A minibinder against a Sphingomonadales glutathione peroxidase

The starting design is a 68-residue helical minibinder that rests its second helix against a loop-rich patch of the target, a glutathione peroxidase from Sphingomonadales. All structures and outcomes here are computed predictions, not laboratory measurements.

Target sequence: MVFSATRAQTPPPPVSAPAPASAVGKPAAKSAYDFTLTRIDGKPLPLSAYKGQVVLLVNTASFCGFTPQYEGLQKLQTAYQGKGFTVIGVPSGDFMSQEYDDNGKIKEFCDTKFGITFPMAEKAHVKGPQAIPLYRWAKAQIPAENEPKWNFHKFLIGKDGKVIAGFNSKVTPQSPELTGAIEKAIKA

Starting binder: MTKVEKKVKKILEPLFKKYGIKEEYRDGVVLEVIYMVEMAMGKKLDDYPEEQRDLLIETIKKVVERSR

A model of the two together, with the target as the first chain:
Amino acid sequence: MVFSATRAQTPPPPVSAPAPASAVGKPAAKSAYDFTLTRIDGKPLPLSAYKGQVVLLVNTASFCGFTPQYEGLQKLQTAYQGKGFTVIGVPSGDFMSQEYDDNGKIKEFCDTKFGITFPMAEKAHVKGPQAIPLYRWAKAQIPAENEPKWNFHKFLIGKDGKVIAGFNSKVTPQSPELTGAIEKAIKA
Amino acid sequence: MTKVEKKVKKILEPLFKKYGIKEEYRDGVVLEVIYMVEMAMGKKLDDYPEEQRDLLIETIKKVVERSR
């Protein structure tokens, strides 16, 4: 195996290799592309893979009154994929523990109940000092709706990786406010 | 918070106390309840005339009282 010889000769970096959640992403980050999430299956999800695309970043939950919004989010994905757009979902239990503890169950729920095809991160914190670096960075980028206050809060990230706006949980995927913002961001 | 959201929050207060819902979560629960009602009705509460809206909100209160 290719790596056996090289790894046997140098020990791996101590301690912090595959850091949880990108301790990277301090306030000096210039765009969303400086961040890497962890996919729900454990593989990396670098935001730089979406350079030039508009991203709708949504914190999600499986047992929430807003959970039917998954259907609307999937409809956005289907309607706009290939036009420079993707949704990215970040499951979280931060709001009354309305999410499974197990990522496998979260993935099964999304797949079987809603047929989700957009990328999903592993379950994470999205508010407060324990929030993953991407969410802490996003909070500093805009003056309003800059931190999730409930499940299904949405950040719109432009093709340049900058945060355009945040949207309260009550703003649905099909609301003219959100779809208009997405279309404007795509054309920008 | 909107006027409707404040009214619904007040109506839900006995449930918040009964189930020990922390203050930091109460606004989110209010928004969920409103969303679910609006999905069932097919129309936003704010789009109803004020009298009809107040009647719908009072109905929410009666449902809450019956589930106690």

The binder's Glu32 lies against target Cys64, Gly65, Phe66 and Trp150, hydrogen-bonding to Trp150 and the Gly65 backbone. To one side, binder Ile21, Tyr25 and Val29 cover target Met96 and Trp150. To the other, binder Tyr35, Met36 and Met39 follow the target from Gly65 to Gln69. Binder Leu31 touches target Phe66 and Lys170, and Glu5, on the first helix, forms a salt bridge with that lysine. Substitutions are always in the binder, each round building on the best design so far.

Round 1 changes glutamate 5 to leucine and tyrosine 35 to methionine, and the modelled interface deteriorates sharply. No reliable pose emerges. Leucine cannot form the salt bridge, and methionine lacks the ring that lay across target Gly65, Phe66, Gln69 and Thr172. Either loss could be responsible.

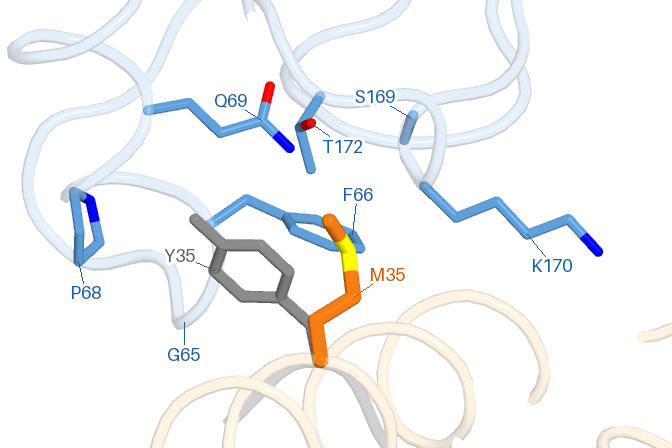
Tyrosine 35 to methionine, overlaid on the earlier pose near target Gly65, Phe66 and Gln69, with the old side chain gray, the new orange and target residues blue. In every panel, a dashed line is a polar contact in that particular model; the discussion ignores those that don't recur across predictions.

Round 2 takes tyrosine 25 to arginine and valine 29 to leucine, and ranks far worse. Both original residues touched target Trp150, and the variant cannot be placed with confidence. A long cation and a bulkier neighbor may fit poorly there.

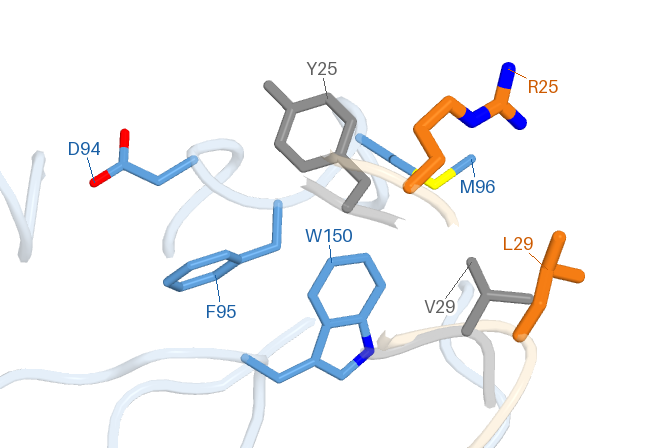
Tyrosine 25 to arginine and valine 29 to leucine, overlaid on the earlier pose near target Met96 and Trp150.

In round 3, glutamate 32 to arginine with tyrosine 35 to histidine is predicted to be severely damaging. The pose becomes uncertain. Backbone and tryptophan NH groups need a hydrogen-bond acceptor, which glutamate supplies and arginine does not, while histidine offers less surface than tyrosine.

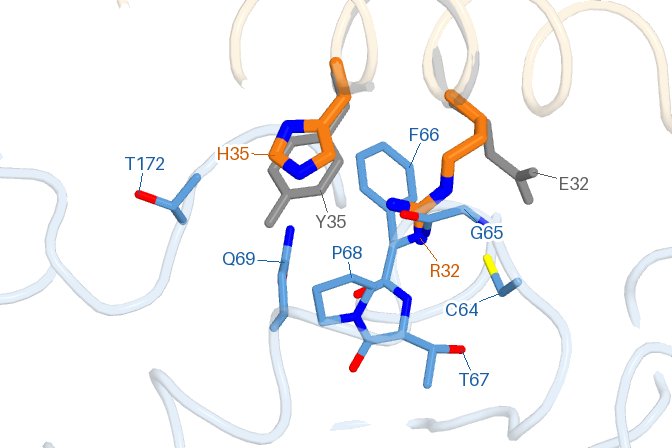
Glutamate 32 to arginine and tyrosine 35 to histidine, overlaid on the earlier pose near target Gly65 and Phe66.

Round 4 pairs glutamate 32 to leucine with tyrosine 35 to methionine, and predicted binding is greatly reduced. No convincing complex forms. Leucine could fill some of the glutamate's space but makes no side-chain hydrogen bonds, although the missing tyrosine may also matter.

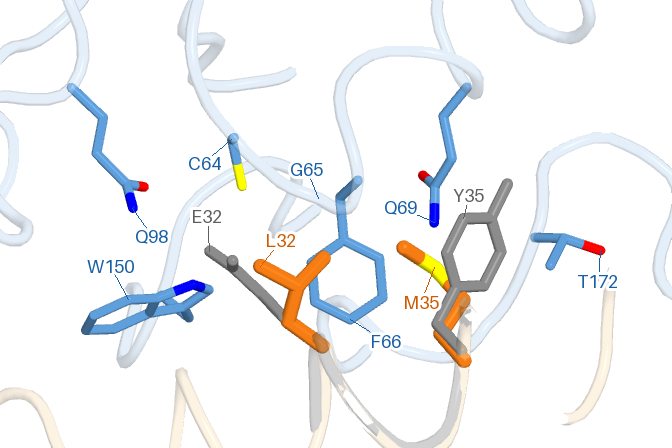
Glutamate 32 to leucine and tyrosine 35 to methionine, overlaid on the earlier pose near target Gly65, Phe66 and Trp150.

Round 5 combines tyrosine 25 to arginine with glutamate 32 to proline, and the predicted effect is strongly negative. There is no dependable pose to inspect. Besides removing the carboxylate, proline tends to disrupt a helix, here the one carrying most of the interface.

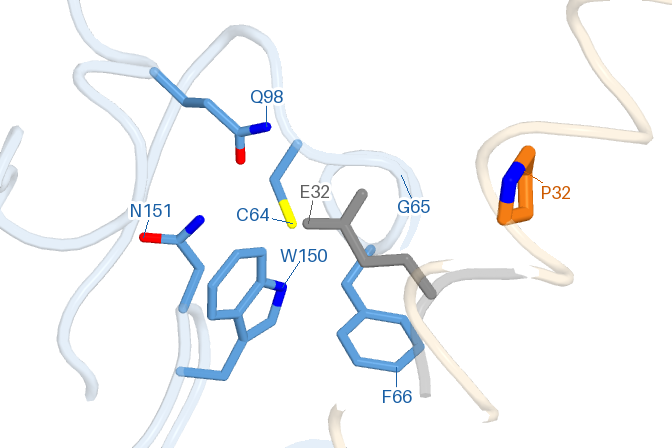
Glutamate 32 to proline, near target Cys64, Gly65 and Trp150.

Round 6 changes tyrosine 25 to aspartate and leucine 31 to aspartate, and the modelled interface improves. Asp25 still meets target Met96 and Trp150, and Asp31 still meets Phe66 and Lys170, so neither position requires a large hydrophobic group. Negative charge near Lys170 may help, but the unchanged partners do not explain the gain or divide the credit. Both aspartates are carried forward.

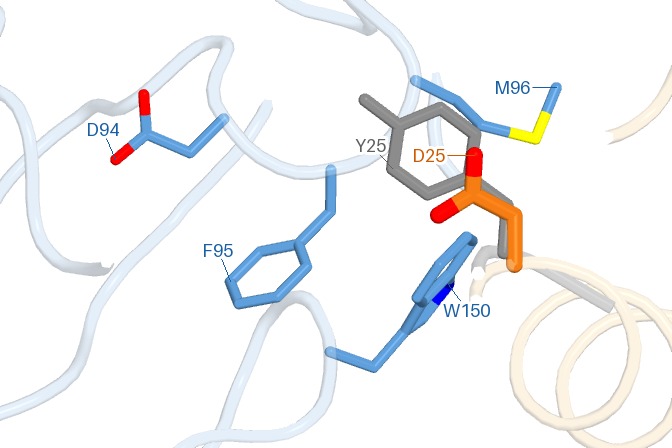
Tyrosine 25 to aspartate, beside target Met96 and Trp150.

With glycine 28 to aspartate and glutamate 32 to glycine, round 7 ranks far worse. The binder has no trustworthy placement. Gly28 only grazed target Trp150, whereas Glu32 was hydrogen-bonding to Gly65, Trp150 and by now Gln98. A carboxylate one helical turn away apparently cannot stand in for it.

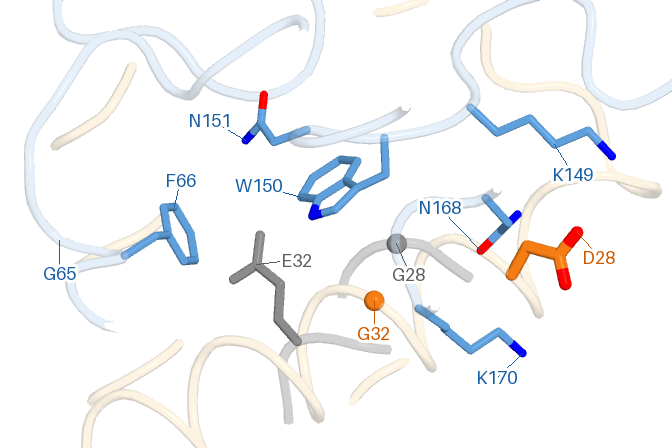
Glycine 28 to aspartate and glutamate 32 to glycine, near target Phe66, Trp150 and Lys170.

Round 8 tries aspartate 25 to isoleucine and aspartate 31 to asparagine, and predicted binding falls steeply. The pose is unresolved. Both negative charges are gone, yet the starting design docked without them, so the shape or helix preference of the replacements may also count.

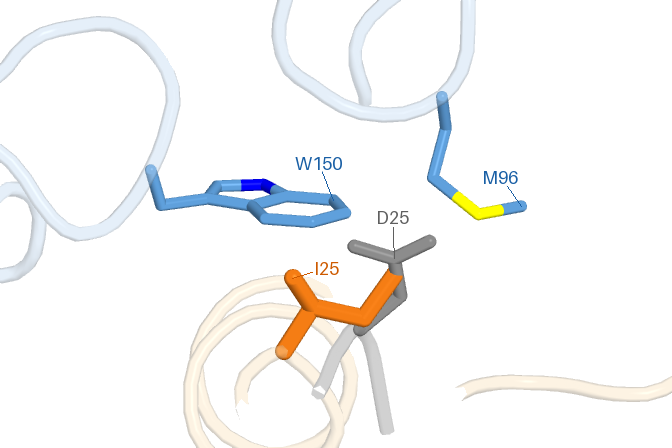
Aspartate 25 to isoleucine, beside target Met96 and Trp150.

Round 9 introduces glycine 28 to threonine and aspartate 31 to glutamine, a pair predicted to be very damaging. No firm pose is found. Threonine may crowd target Trp150, and glutamine removes a charge beside Lys170, but these effects cannot be separated.

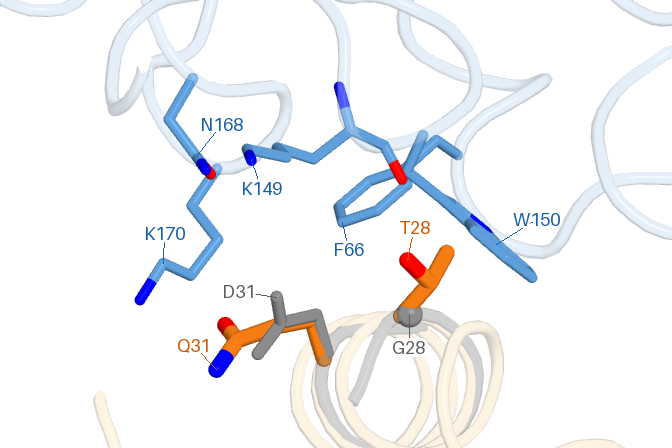
Glycine 28 to threonine and aspartate 31 to glutamine, overlaid on the earlier pose near target Trp150 and Lys170.

In round 10, proline 49 to valine and arginine 66 to asparagine have a strongly positive predicted effect. Both lie in the third helix, where neither original residue had a steady target contact. Val49 still has none, and Asn66 only brushes target Phe63 and Gln98.

The main changes are elsewhere. Binder Glu24 gains a salt bridge with target Lys127, and binder Ser67 settles against Met96 and hydrogen-bonds to Gln98. Glu32 stops packing against Trp150 but keeps its hydrogen bond. The substitutions probably act indirectly, by adjusting how the helices and tail sit, and both are retained.

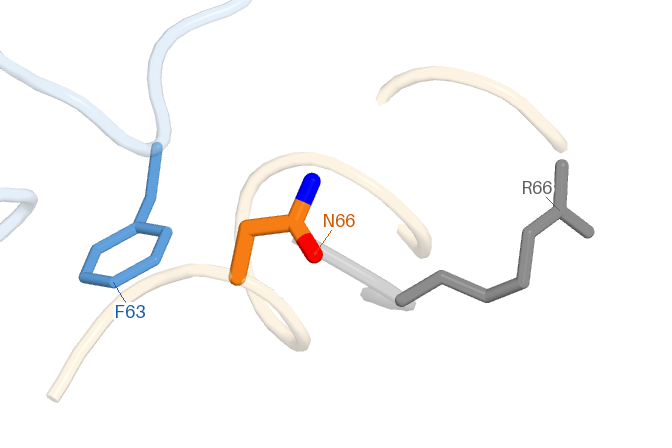
Arginine 66 to asparagine near target Phe63, with the old binder overlaid on the new pose.

Round 11, methionine 36 to serine with leucine 55 to glutamate, leaves predicted binding about unchanged. Serine scarcely reaches target Gly65, which methionine covered, and position 55 stays off the interface. Binder Arg68 also loses its backbone hydrogen bond to target Met96, so neither contact seems essential. The best design so far stands.

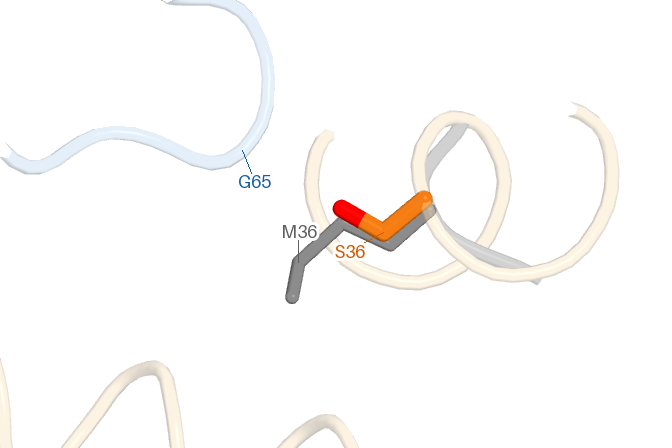
Methionine 36 to serine, beside target Gly65.

Round 12 changes glutamate 32 to glutamine and asparagine 66 to glutamine, and the modelled interface deteriorates greatly. Gln32 keeps the hydrogen bond to target Trp150 but loses those to the Gly65 backbone and Gln98. An amide has one accepting oxygen where a carboxylate has two, which could explain this. However, Gln66 also slips away from target Gln98, and the Arg68 backbone bond to Met96 disappears.

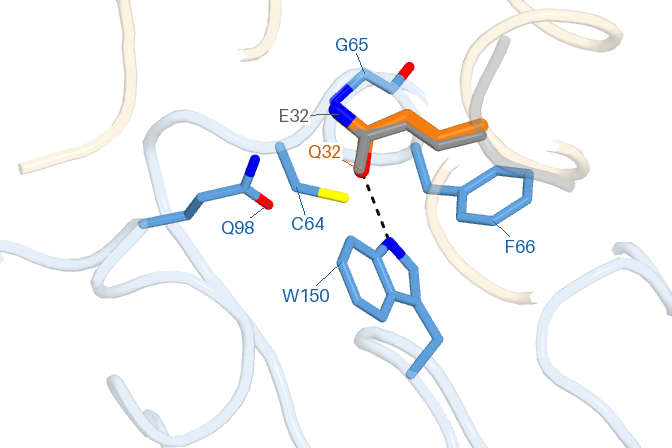
Glutamate 32 to glutamine, among target Gly65, Gln98 and Trp150.

Round 13 makes alanine 40 to glutamate and lysine 61 to arginine, and ranks much worse. Neither position holds a steady target contact, before or after. Although binder Asp31 regains contact with target Lys170, the Glu24 salt bridge and both Ser67 contacts vanish. This suggests a shift in seating, whose cause the contacts do not reveal.

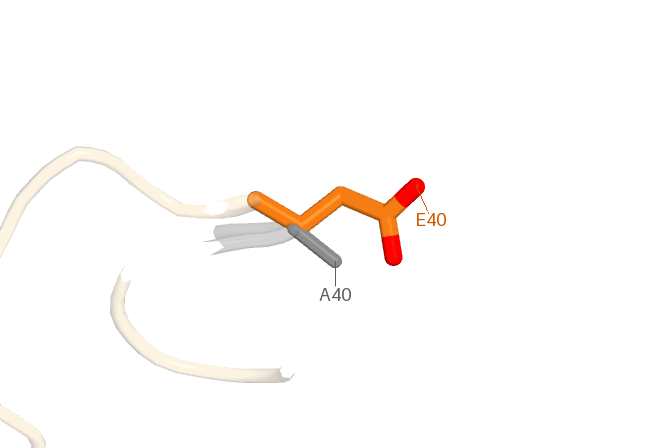
Alanine 40 to glutamate, with no target residue close enough to draw.

In round 14, methionine 36 to serine and valine 37 to leucine are predicted to be tolerated, without displacing the best design so far. Contact with target Gly65 again thins, and position 37 remains clear of the target. Binder Arg68 loses its backbone bond to Met96 and its packing against Ser97, apparently at little cost.

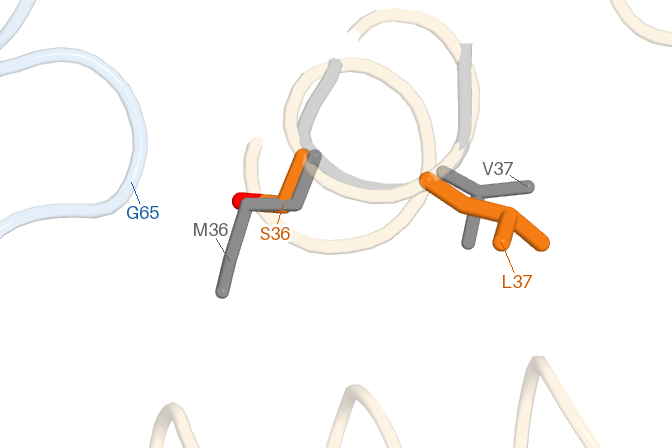
Methionine 36 to serine and valine 37 to leucine, with target Gly65.

Round 15 joins methionine 36 to serine with methionine 39 to arginine, and predicted binding is much reduced. Since Ser36 was tolerated twice, arginine is the likelier cause. It still touches target Pro68, but a charged group may suit that nonpolar ring poorly. Binder Asp31, Glu32 and Tyr35 gain packing, while the Glu24 salt bridge and Ser67 contacts are lost, as in round 13.

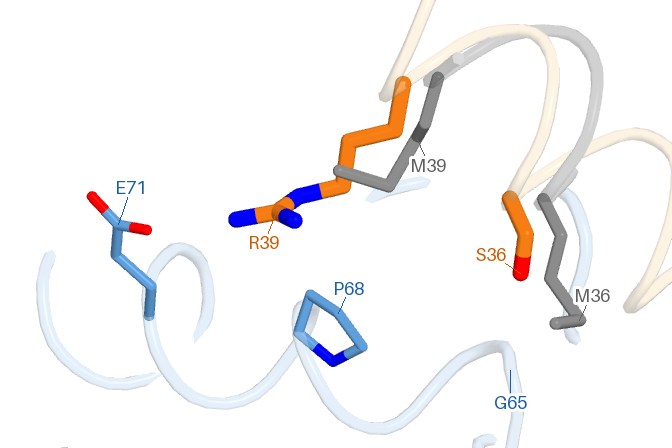
Methionine 36 to serine and methionine 39 to arginine, near target Gly65, Pro68 and Glu71.

For round 16, glutamate 5 to leucine with glutamate 32 to glutamine, the predicted effect is heavily negative. The salt bridge to target Lys170 goes, along with binder Asp31's contact with Phe66 and the Arg68 backbone bond to Met96. Gln32 again loses the hydrogen bonds to target Gly65 and Gln98, strengthening the case for a carboxylate without isolating it.

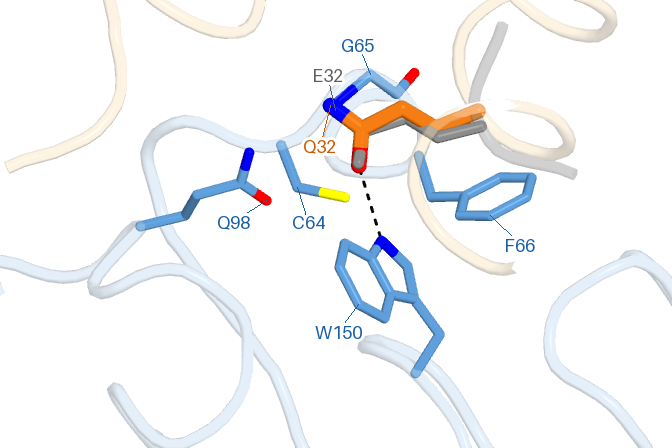
Glutamate 32 to glutamine, near target Cys64, Gly65, Phe66 and Trp150.

Round 17 changes glutamate 24 to alanine and glutamate 32 to lysine, and ranks far worse. No credible pose remains. Alanine cannot pair with target Lys127, and lysine brings a hydrogen-bond donor to a site that seems to need an acceptor.

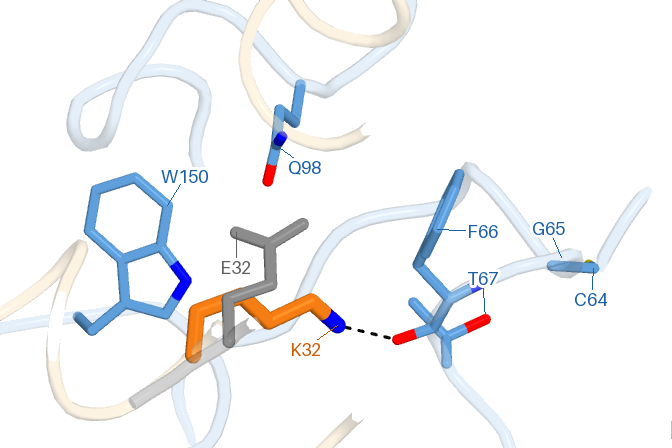
Glutamate 32 to lysine, near target Gly65, Gln98 and Trp150.

The best design overall comes from round 10 and carries Asp25, Asp31, Val49 and Asn66. It ranks far above the start, with a confidently predicted interface.

Final binder: MTKVEKKVKKILEPLFKKYGIKEEDRDGVVDEVIYMVEMAMGKKLDDYVEEQRDLLIETIKKVVENSR

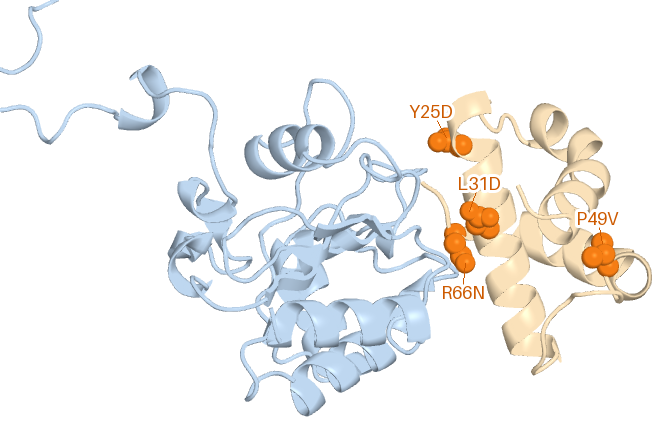
The final complex, with the target pale blue, the binder pale orange and side chains that differ from the start as orange spheres.

The predictions favor, above all, a glutamate at binder position 32, hydrogen-bonding to target Gln98, Trp150 and the Gly65 backbone. Every variant replacing it fares much worse, though each carries a second substitution. They also favor Glu5 and Glu24 opposite target Lys170 and Lys127, aspartates at 25 and 31, an aromatic Tyr35 over Gly65 and Phe66, and a nonpolar Met39 against Pro68. Binder Ile21 and Val29 cover target Met96, and the pairing of Val49 with Asn66 appears to help Ser67 reach Met96 and Gln98.

Positions 36, 37 and 55 accept the changes tried. The predictions argue against positive charge at 25, 32 or 39, proline in the central helix and, tentatively, anything larger than glycine at 28. Even substitutions away from the target call for care, since they can alter which contacts the rest of the binder makes.